# Minibinder design against a Sphingobacteriales response regulator

Target sequence: MVKRILIIEDDPGILELLYFIFETEGYKVDGFLKGKSAADITLLKPDLIILDIRIEGFAQTGDQICADLKAIIPPYNTPVLLLSAEKNLSQLAAACFSDSFLAKPFDLNTLLKRVSELAA

Starting binder sequence: DDDDDEERDKRIVRQLRKLLFIGKRILKNRDSEDKVRMVRNIIRQLIERLERKMRGDDDDDFERWDELFEDEGLDRDEMLRNLQRVLDDLQ

This is the structural model for those sequences.
């Protein structure tokens, strides 16, 4: 079974590039320009979730969506990676209990290594 | 199985073509210096990664790869030059 990565990224160029990156590595990608609630994300049953923090036009930021995912009862175990240019990314990641974070601009090999470790 | 290896190699050719198309689309819609710099660096790394997959165990197998590109209606040297042009234009 192919591992599925759900990505919320409101920049069409970056999202298209992320599709290319992960599909080339054998992942299936479900990418979205618009935000999705934690409930909607869980219905898609991803193996890994990648969230930008700022999501144009959506009521929640990516760290808020992550906090909702982590508050699900019984526990929802799909890992969350925050991928963002926000200056306080490490603080937001800690506060929402994300499994990892990576700052933009990112390095390809760093991204792929982080994702492979989380999706393992 | 040689058929599986040939299909893998044909996929690499198609991936390079797709990467060129993505790069050209991003050039049309670029908006910030930080985005452009990140995209350029990522595309460069992707090209390098795909080129390493092309080399395999033999460094001088370019004639076989020229044929694989031709089977897709492409020229290898022109494709690589066009990818470099995209990188140059993303600065």
């Amino acid at each position: 079974m192919v591992k599925r990565i759900l990505i919320i990224e409101d920049d069409p160029g970056i999202l298209e590039l992320l599709y290319f990156i992960f599909e080339t590595e054998g992942y299936k990608v479900d990418g979205f320009l618009k935000g999705k609630s934690a409930a909607d994300i869980t219905l898609l049953k991803p193996d890994l979730i990648i969230l930008d923090i700022r999501i144009e036009g959506f009521a929640q930021t990516g760290d808020q969506i992550c906090a909702d995912l982590k508050a699900i009862i019984p526990p929802y175990n799909t890992p969350v990676l925050l991928l963002s240019a926000e200056k306080n990314l490490s603080q937001l990641a800690a506060a929402c209990f994300s499994d990892s974070f990576l700052a933009k601009p990112f390095d390809l090999n760093t991204l792929l290594k982080r994702v492979s470790e989380l999706a393992a | 199985d040689d058929d599986d290896d040939e299909e893998r190699d044909k996929r690499i050719v198609r991936q390079l073509r797709k990467l060129l198309f993505i790069g050209k689309r991003i050039l049309k819609n670029r908006d910030s210096e930080d985005k452009v710099r990140m995209v350029r660096n990522i595309i460069r790394q992707l090209i390098e990664r795909l080129e390493r997959k092309m080399r395999g165990d033999d460094d001088d197998d370019f004639e076989r790869w020229d044929e694989l590109f031709e089977d897709e209606g492409l020229d290898r040297d022109e494709m690589l030059r066009n990818l470099q042009r995209v990188l140059d234009d993303l600065q």

The target is a response regulator transcription factor from Sphingobacteriales, possibly a single domain of it. Helices 1 and 2 of the 91-residue binder cover a hydrophobic patch that includes target Ile14, Leu17, Phe20, Ile21, Phe106 and Leu108. Target Asp11, Glu16, Glu23, Glu25 and Lys104 form a charged rim. All structures and binding effects here are computed predictions, not experimental findings.

## The helix faces over the hydrophobic patch

Predicted affinity after Ile22Leu + Arg49His stands far below that of the baseline, the starting design. Binder residue 22 trades target Phe20 for Leu17. His49 touches target Leu108, but offers target Glu25 a hydrogen bond where arginine formed a salt bridge. Binder Lys18 also loses its salt bridge to target Glu23. Weaker charge pairing may contribute, though neither edit is tested alone.

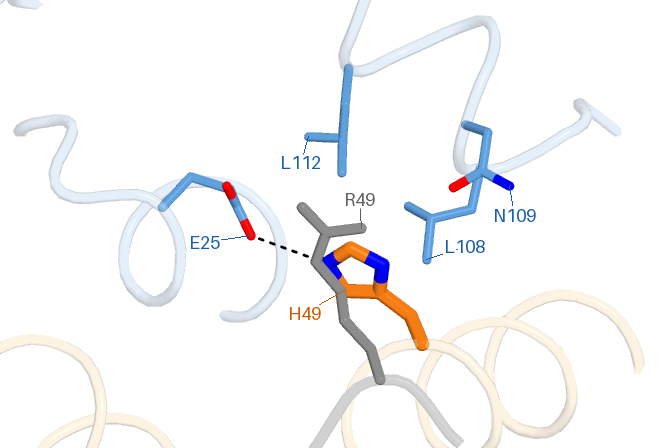
Arg49His beside target Glu25, Leu108, Asn109 and Leu112, with the old side chain gray, the new one orange and target residues blue. Dashes in these pictures mark polar contacts in a single prediction; the text follows the consensus of the predictions, so the two can differ.

The bottom line on Ile26Met + Val39Leu is much poorer predicted binding. Binder residue 26 shifts from target Gly13 to Leu17, while Leu39 only grazes target Ile14 and Leu17, the latter of which valine rested against. Both edits keep hydrophobic character, so the trouble may be shape.

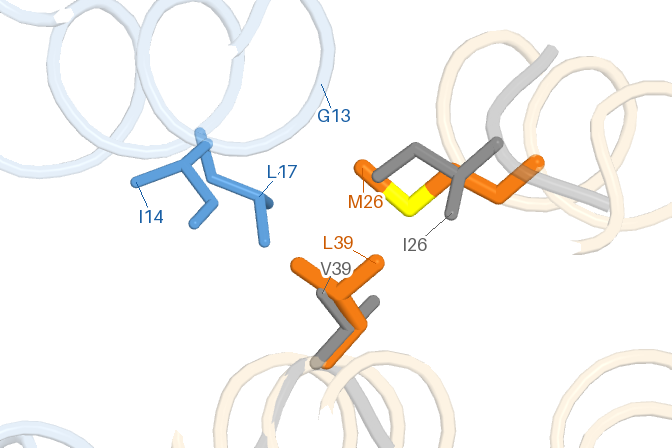
Val39Leu and Ile26Met near target Gly13, Ile14 and Leu17.

For Ile22Val + Gln45Trp + Arg49His, the predicted binding outlook is strongly negative. No reliable complex emerges, so the new contacts are unknown. In the baseline, binder Ile22 lies against target Glu16 and Phe20, Gln45 hydrogen-bonds to the backbone of target Leu108, and Arg49 pairs with target Glu25. The edits could disturb all of these.

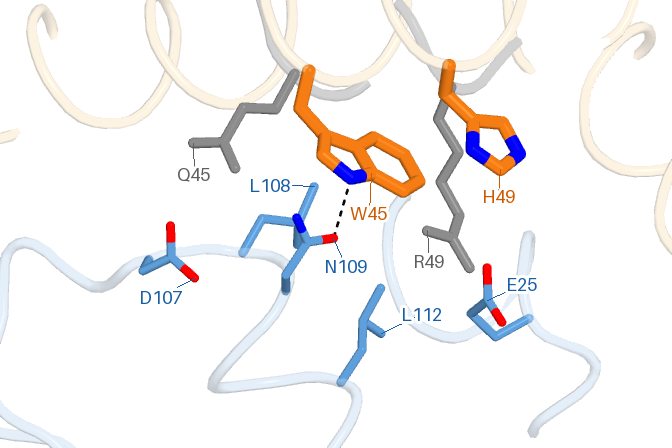
Gln45Trp and Arg49His near target Glu25, Asp107, Leu108 and Asn109.

The Lys35Ser + Leu46Lys form is modelled to grip the target far less tightly, and its position is again uncertain. Serine cannot reproduce the salt bridge from binder Lys35 to target Asp11. Lysine at 46 puts a charge where leucine met target Phe20, Ile21 and Leu108, and burying it there would probably be costly.

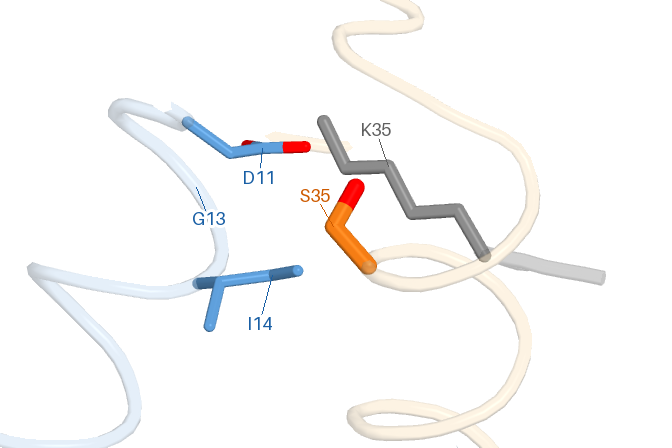
Lys35Ser beside target Asp11, Gly13 and Ile14.

## The Lys104 edge and the Phe20 face

With Met38Glu + Leu46Ile + Arg55Lys in place, the binder is predicted to bind better. Glu38 gives up methionine's contacts with target Pro105 and Phe106, but stays against target Ile14 and forms a salt bridge with target Lys104. Ile46 keeps target Phe20 and Ile21 while losing Leu108, and residue 55 has no lasting contact in either form.

Elsewhere, binder Gln45 gains a hydrogen bond to the backbone of target Phe106, while the salt bridges from binder Lys18 and Lys35 disappear. Matching an acid to the target's lysine is a plausible source of the gain, but is not isolated. All three edits enter the baseline.

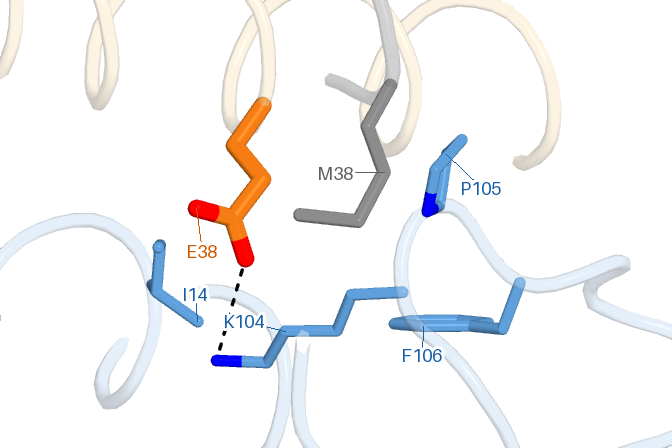
Met38Glu beside target Ile14, Lys104, Pro105 and Phe106.

Computed affinity after Ile22Tyr + Asp31His + Arg52His falls far below the new baseline's. Binder Ile22 fits against target Glu16, Leu17 and Phe20, whereas tyrosine merely brushes Glu16. Residues 31 and 52 have little or no contact before or after, which suggests that the ring fits poorly at 22.

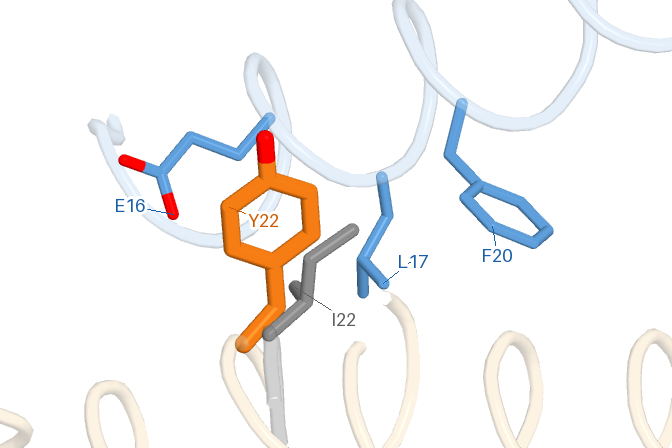
Ile22Tyr near target Glu16, Leu17 and Phe20.

Gln15Trp + Lys35Val comes down to much poorer predicted binding. Trp15 extends glutamine's contact with target Phe20 to Glu23 and Thr24, and Val35 still touches target Asp11, though without a positive charge. Meanwhile binder Ile22 loses target Phe20, Ile26 loses target Leu17, and Arg49 loses target Leu112. Extra contact at the edge seems to come at the centre's expense.

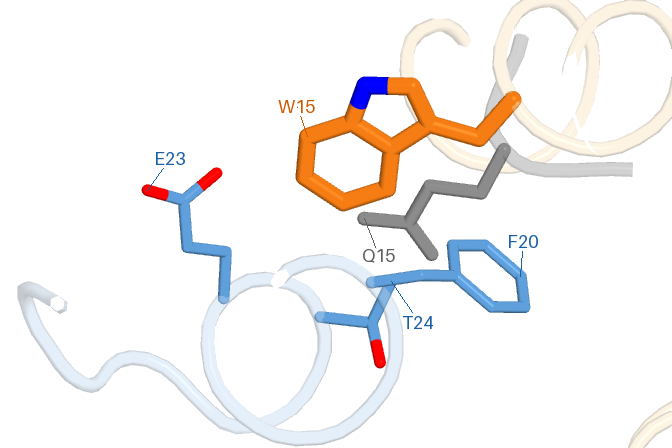
Gln15Trp near target Phe20, Glu23 and Thr24, with the old binder laid onto the new pose.

## The Phe106 loop and the helix 1 flank

The modelled outlook for Asp31Ala + Ile42Phe + Gln45Glu is strongly negative, with no dependable placement of the binder. Asp31 has no regular contact to lose. Phenylalanine may crowd the space that binder Ile42 fills against target Leu17 and Phe106. Glutamate lacks the amide donor with which binder Gln45 can bond to the target backbone at Phe106 and Leu108, and it brings negative charge near target Asp107.

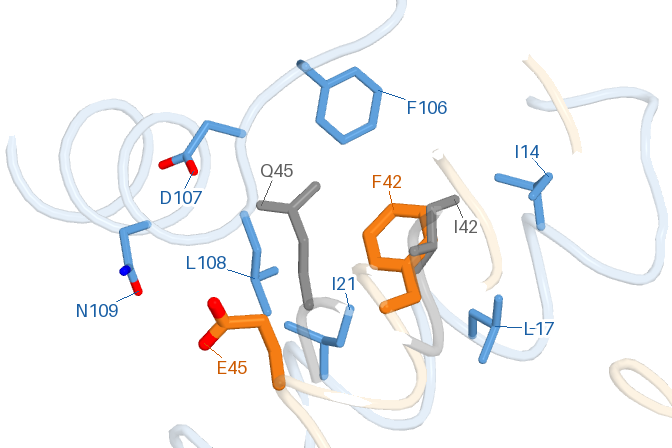
Ile42Phe and Gln45Glu near target Leu17, Phe106, Asp107 and Leu108.

The Lys18Phe + Arg25Phe + Ile43Leu form is expected to hold the target far less tightly. Binder residue 18 leaves target Phe20, and residue 43 leaves target Leu17. Phe25 touches target Gly13 but forfeits arginine's salt bridge to target Glu16. Binder Ile22 also slips off target Phe20, so a more hydrophobic surface here covers less of the patch.

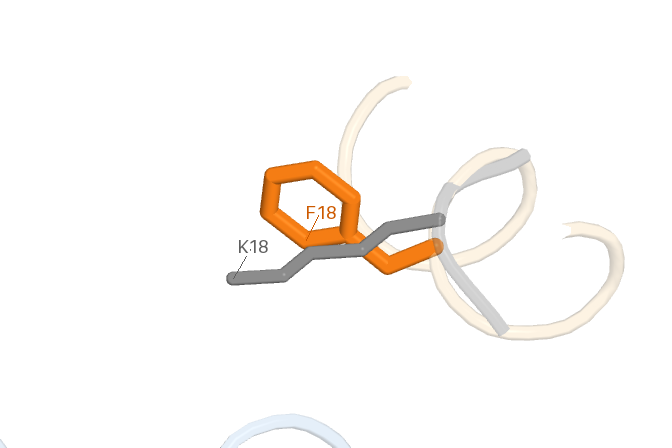
Lys18Phe, with the old binder laid onto the new pose and no target residue close enough to be drawn.

Carrying Arg25Gly + Ile46Val + Arg52His, the binder is predicted to bind much worse. Val46 retains target Phe20 and Ile21, and His52 loses only a faint touch on target Asn109. Glycine removes the salt bridge to target Glu16 and tends to destabilize helices. Helix 1 appears to shift: binder Arg11 reaches the backbone of target Glu23 and Thr24, while Lys18 and Ile22 lose target Phe20.

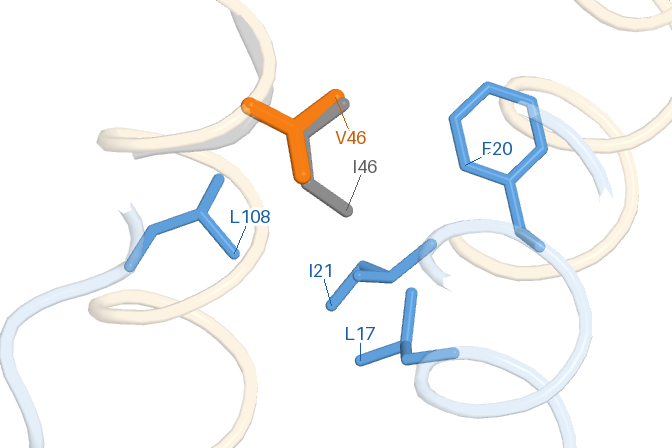
Ile46Val near target Leu17, Phe20, Ile21 and Leu108.

## The acidic rim

Predicted affinity after Ile22His + Arg52Gln + Lys53Phe lies far below the baseline's. His22 hydrogen-bonds to target Glu16 but abandons target Leu17 and Phe20. Phe53 only skims target Glu25, with which lysine formed a salt bridge, and Gln52 makes no lasting contact. The new hydrogen bond apparently cannot repay the lost packing and charge pairing.

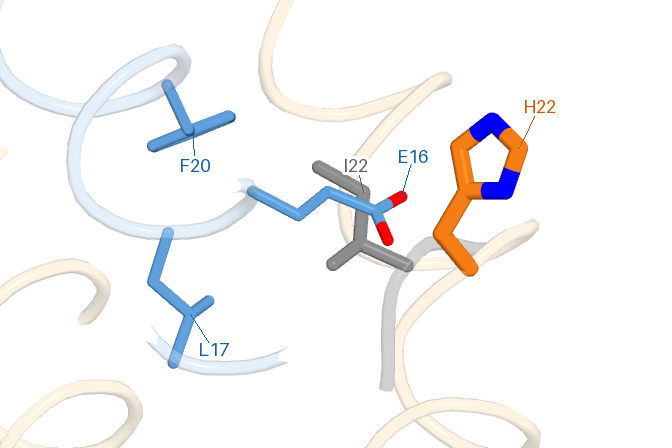
Ile22His beside target Glu16, Leu17 and Phe20.

The net result of Arg49His + Glu72Pro is poorer predicted binding. His49 stays against target Leu108 and Leu112, but reduces the salt bridge with target Glu25 to a hydrogen bond and loses the bond to target Asn109. Histidine is shorter than arginine and usually uncharged, which could explain the loss. Residue 72 has no steady contact, though proline there might disturb the binder's helix 3.

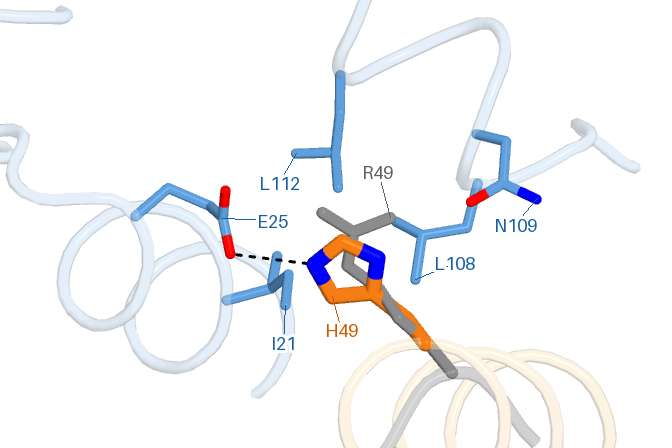
Arg49His near target Glu25, Leu108, Asn109 and Leu112.

For Asp31Lys + Asn41Asp, the computed outlook is about neutral. Lys31, in a binder loop, picks up a contact with target Pro12, while residue 41 only grazes target Pro105 and Phe106 in either form. These peripheral positions seem to tolerate a change of charge, at least together. The edits are not carried forward.

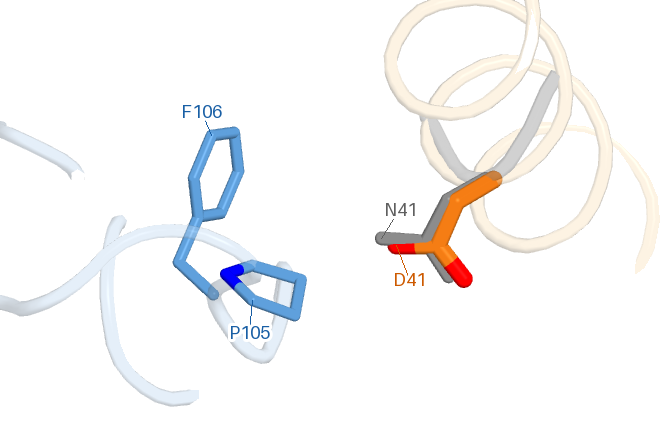
Asn41Asp beside target Pro105 and Phe106.

The Lys35Glu + Ile42Leu + Arg49Glu form has a far weaker predicted grip. Glu35 puts a negative charge next to target Asp11. Glu49 loses target Glu25 and Asn109 and hardly reaches Leu108, while Leu42 keeps target Leu17 but trades Phe106 for Ile21. Turning basic residues acidic opposite target acids is a likely cost, although the repacking may matter too.

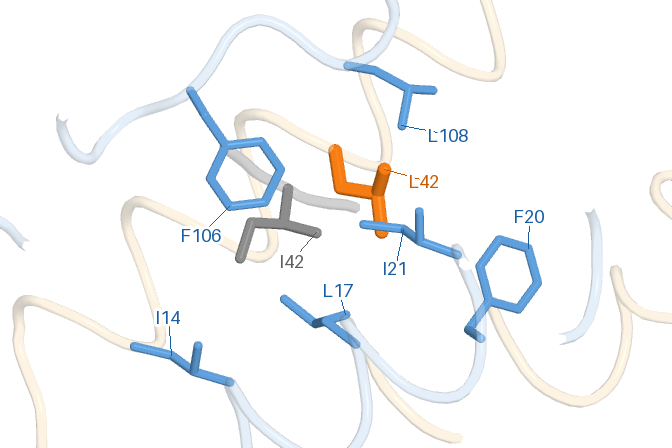
Ile42Leu among target Leu17, Ile21, Phe106 and Leu108.

## Around target Leu17 and Leu108

With Ile22Arg + Ile42Lys + Ile43Phe, the binder is predicted to bind much worse, and no trustworthy arrangement is found. Each of these binder isoleucines contacts target Leu17 in the baseline. Charges and a bulky ring probably make a poor cover for that nonpolar side chain, even on a target with an acidic rim.

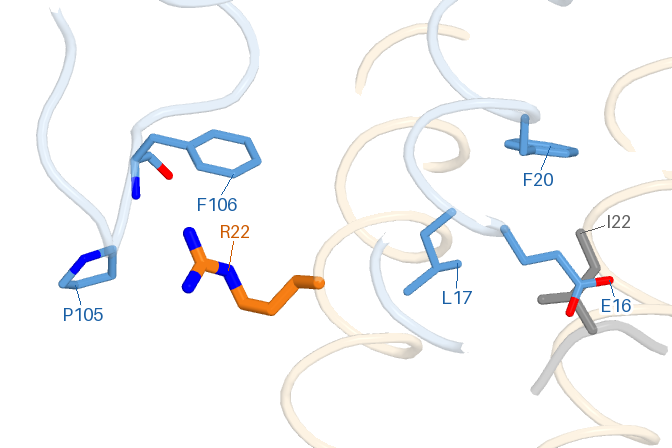
Ile22Arg near target Glu16, Leu17 and Phe20, with the variant laid onto the earlier design's pose.

Predicted affinity after Val39Lys + Ile46Leu stands above the baseline's. Where binder Val39 touched only target Leu17, lysine lies along target Gly13, Ile14 and Leu17 and forms a salt bridge with target Asp11. Its carbon chain can cover the patch while its charged tip reaches the rim, which the leucine tried earlier could not do.

Leu46 restores the starting residue and regains target Leu108, and binder Leu50 now meets target Phe20. Either edit or both may account for the improvement, and both join the baseline.

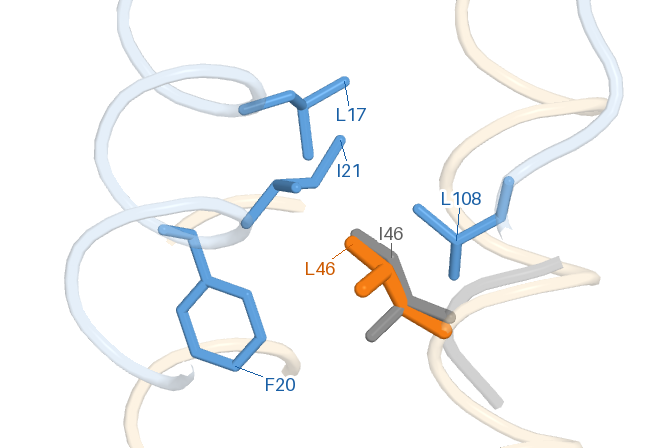
Ile46Leu beside target Leu17, Phe20, Ile21 and Leu108.

On this baseline, the bottom line for Ile22Leu + Arg49His is poorer predicted binding. Leu22 keeps target Glu16 and Phe20 but loses Leu17, and binder Ile26 leaves target Gly13. His49 again replaces the salt bridge to target Glu25 with a hydrogen bond and drops target Asn109. Binder Lys35 regains its salt bridge with target Asp11, apparently without making up the difference.

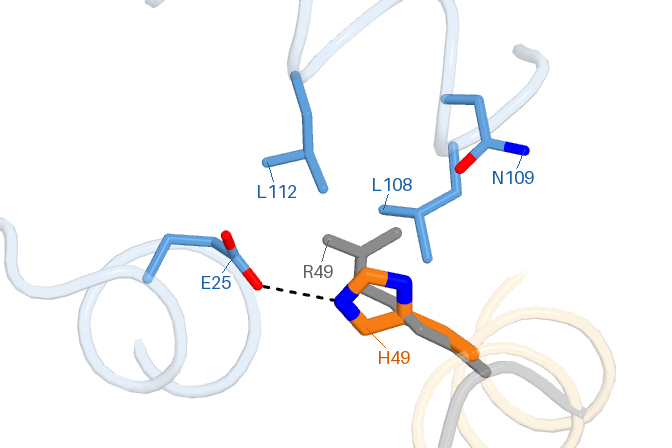
Arg49His beside target Glu25, Leu108, Asn109 and Leu112.

The predicted outlook for Ile22Leu + Lys28Ala is roughly neutral. Leu22 again loses target Leu17, binder Ile26 again leaves target Gly13, and residue 28 has no regular contact either way. Since the same helix 1 losses are tolerated here, Arg49His is the likelier cause of the previous candidate's decline, provided Lys28Ala has no effect of its own. The baseline is unchanged.

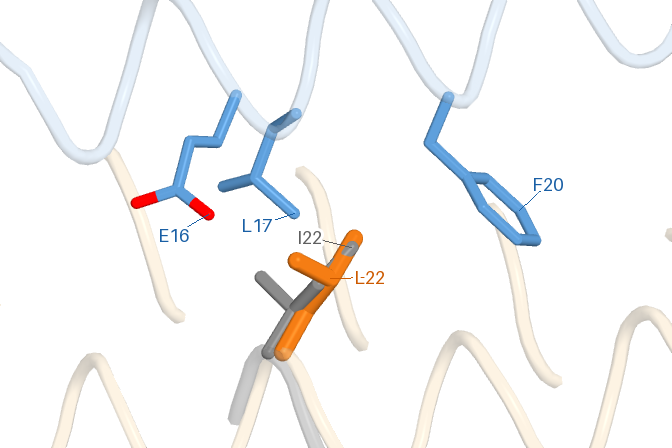
Ile22Leu beside target Glu16, Leu17 and Phe20.

## What this target wants from a binder

The best design overall is the candidate made with Val39Lys + Ile46Leu. It differs from the start by Met38Glu + Val39Lys + Arg55Lys, has a confidently modelled interface, and is predicted to bind better.

Final binder sequence: DDDDDEERDKRIVRQLRKLLFIGKRILKNRDSEDKVREKRNIIRQLIERLERKMKGDDDDDFERWDELFEDEGLDRDEMLRNLQRVLDDLQ

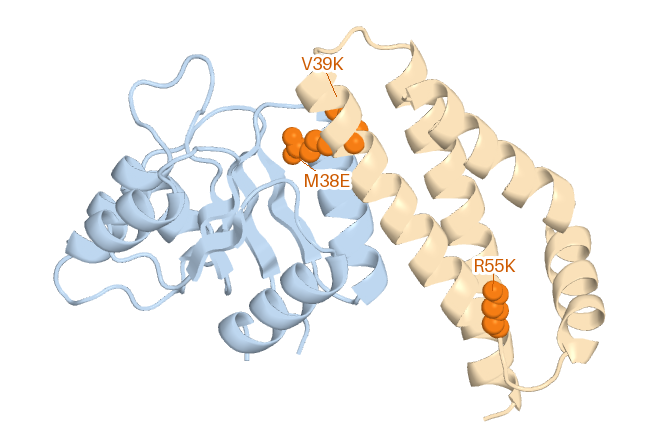
The final complex, with the target pale blue, the binder pale orange and side chains that differ from the start as orange spheres.

The predictions favor an aliphatic centre over target Leu17, Phe20, Ile21, Phe106 and Leu108. On the binder, that means isoleucine or leucine at 22, isoleucine at 26, 42 and 43, and leucine at 46, where isoleucine also appears in an improved candidate. Binder Gln45 adds hydrogen bonds to the target backbone at Phe106 and Leu108.

At the rim, they favor long side chains of complementary charge. Binder Lys39 pairs with target Asp11, Arg25 with target Glu16, Lys18 with target Glu23, and Arg49 and Lys53 with target Glu25. Binder Glu38 answers the basic target Lys104. Lysine also appears preferred at binder position 35, although its salt bridge comes and goes.

The predictions argue against rings or charges at binder positions 22, 42 and 43, lysine at 46, acids facing target acids, and loss of the arginines at 25 and 49. Because every candidate combines edits, these preferences are inferences, with the case for keeping Arg49 among the best supported.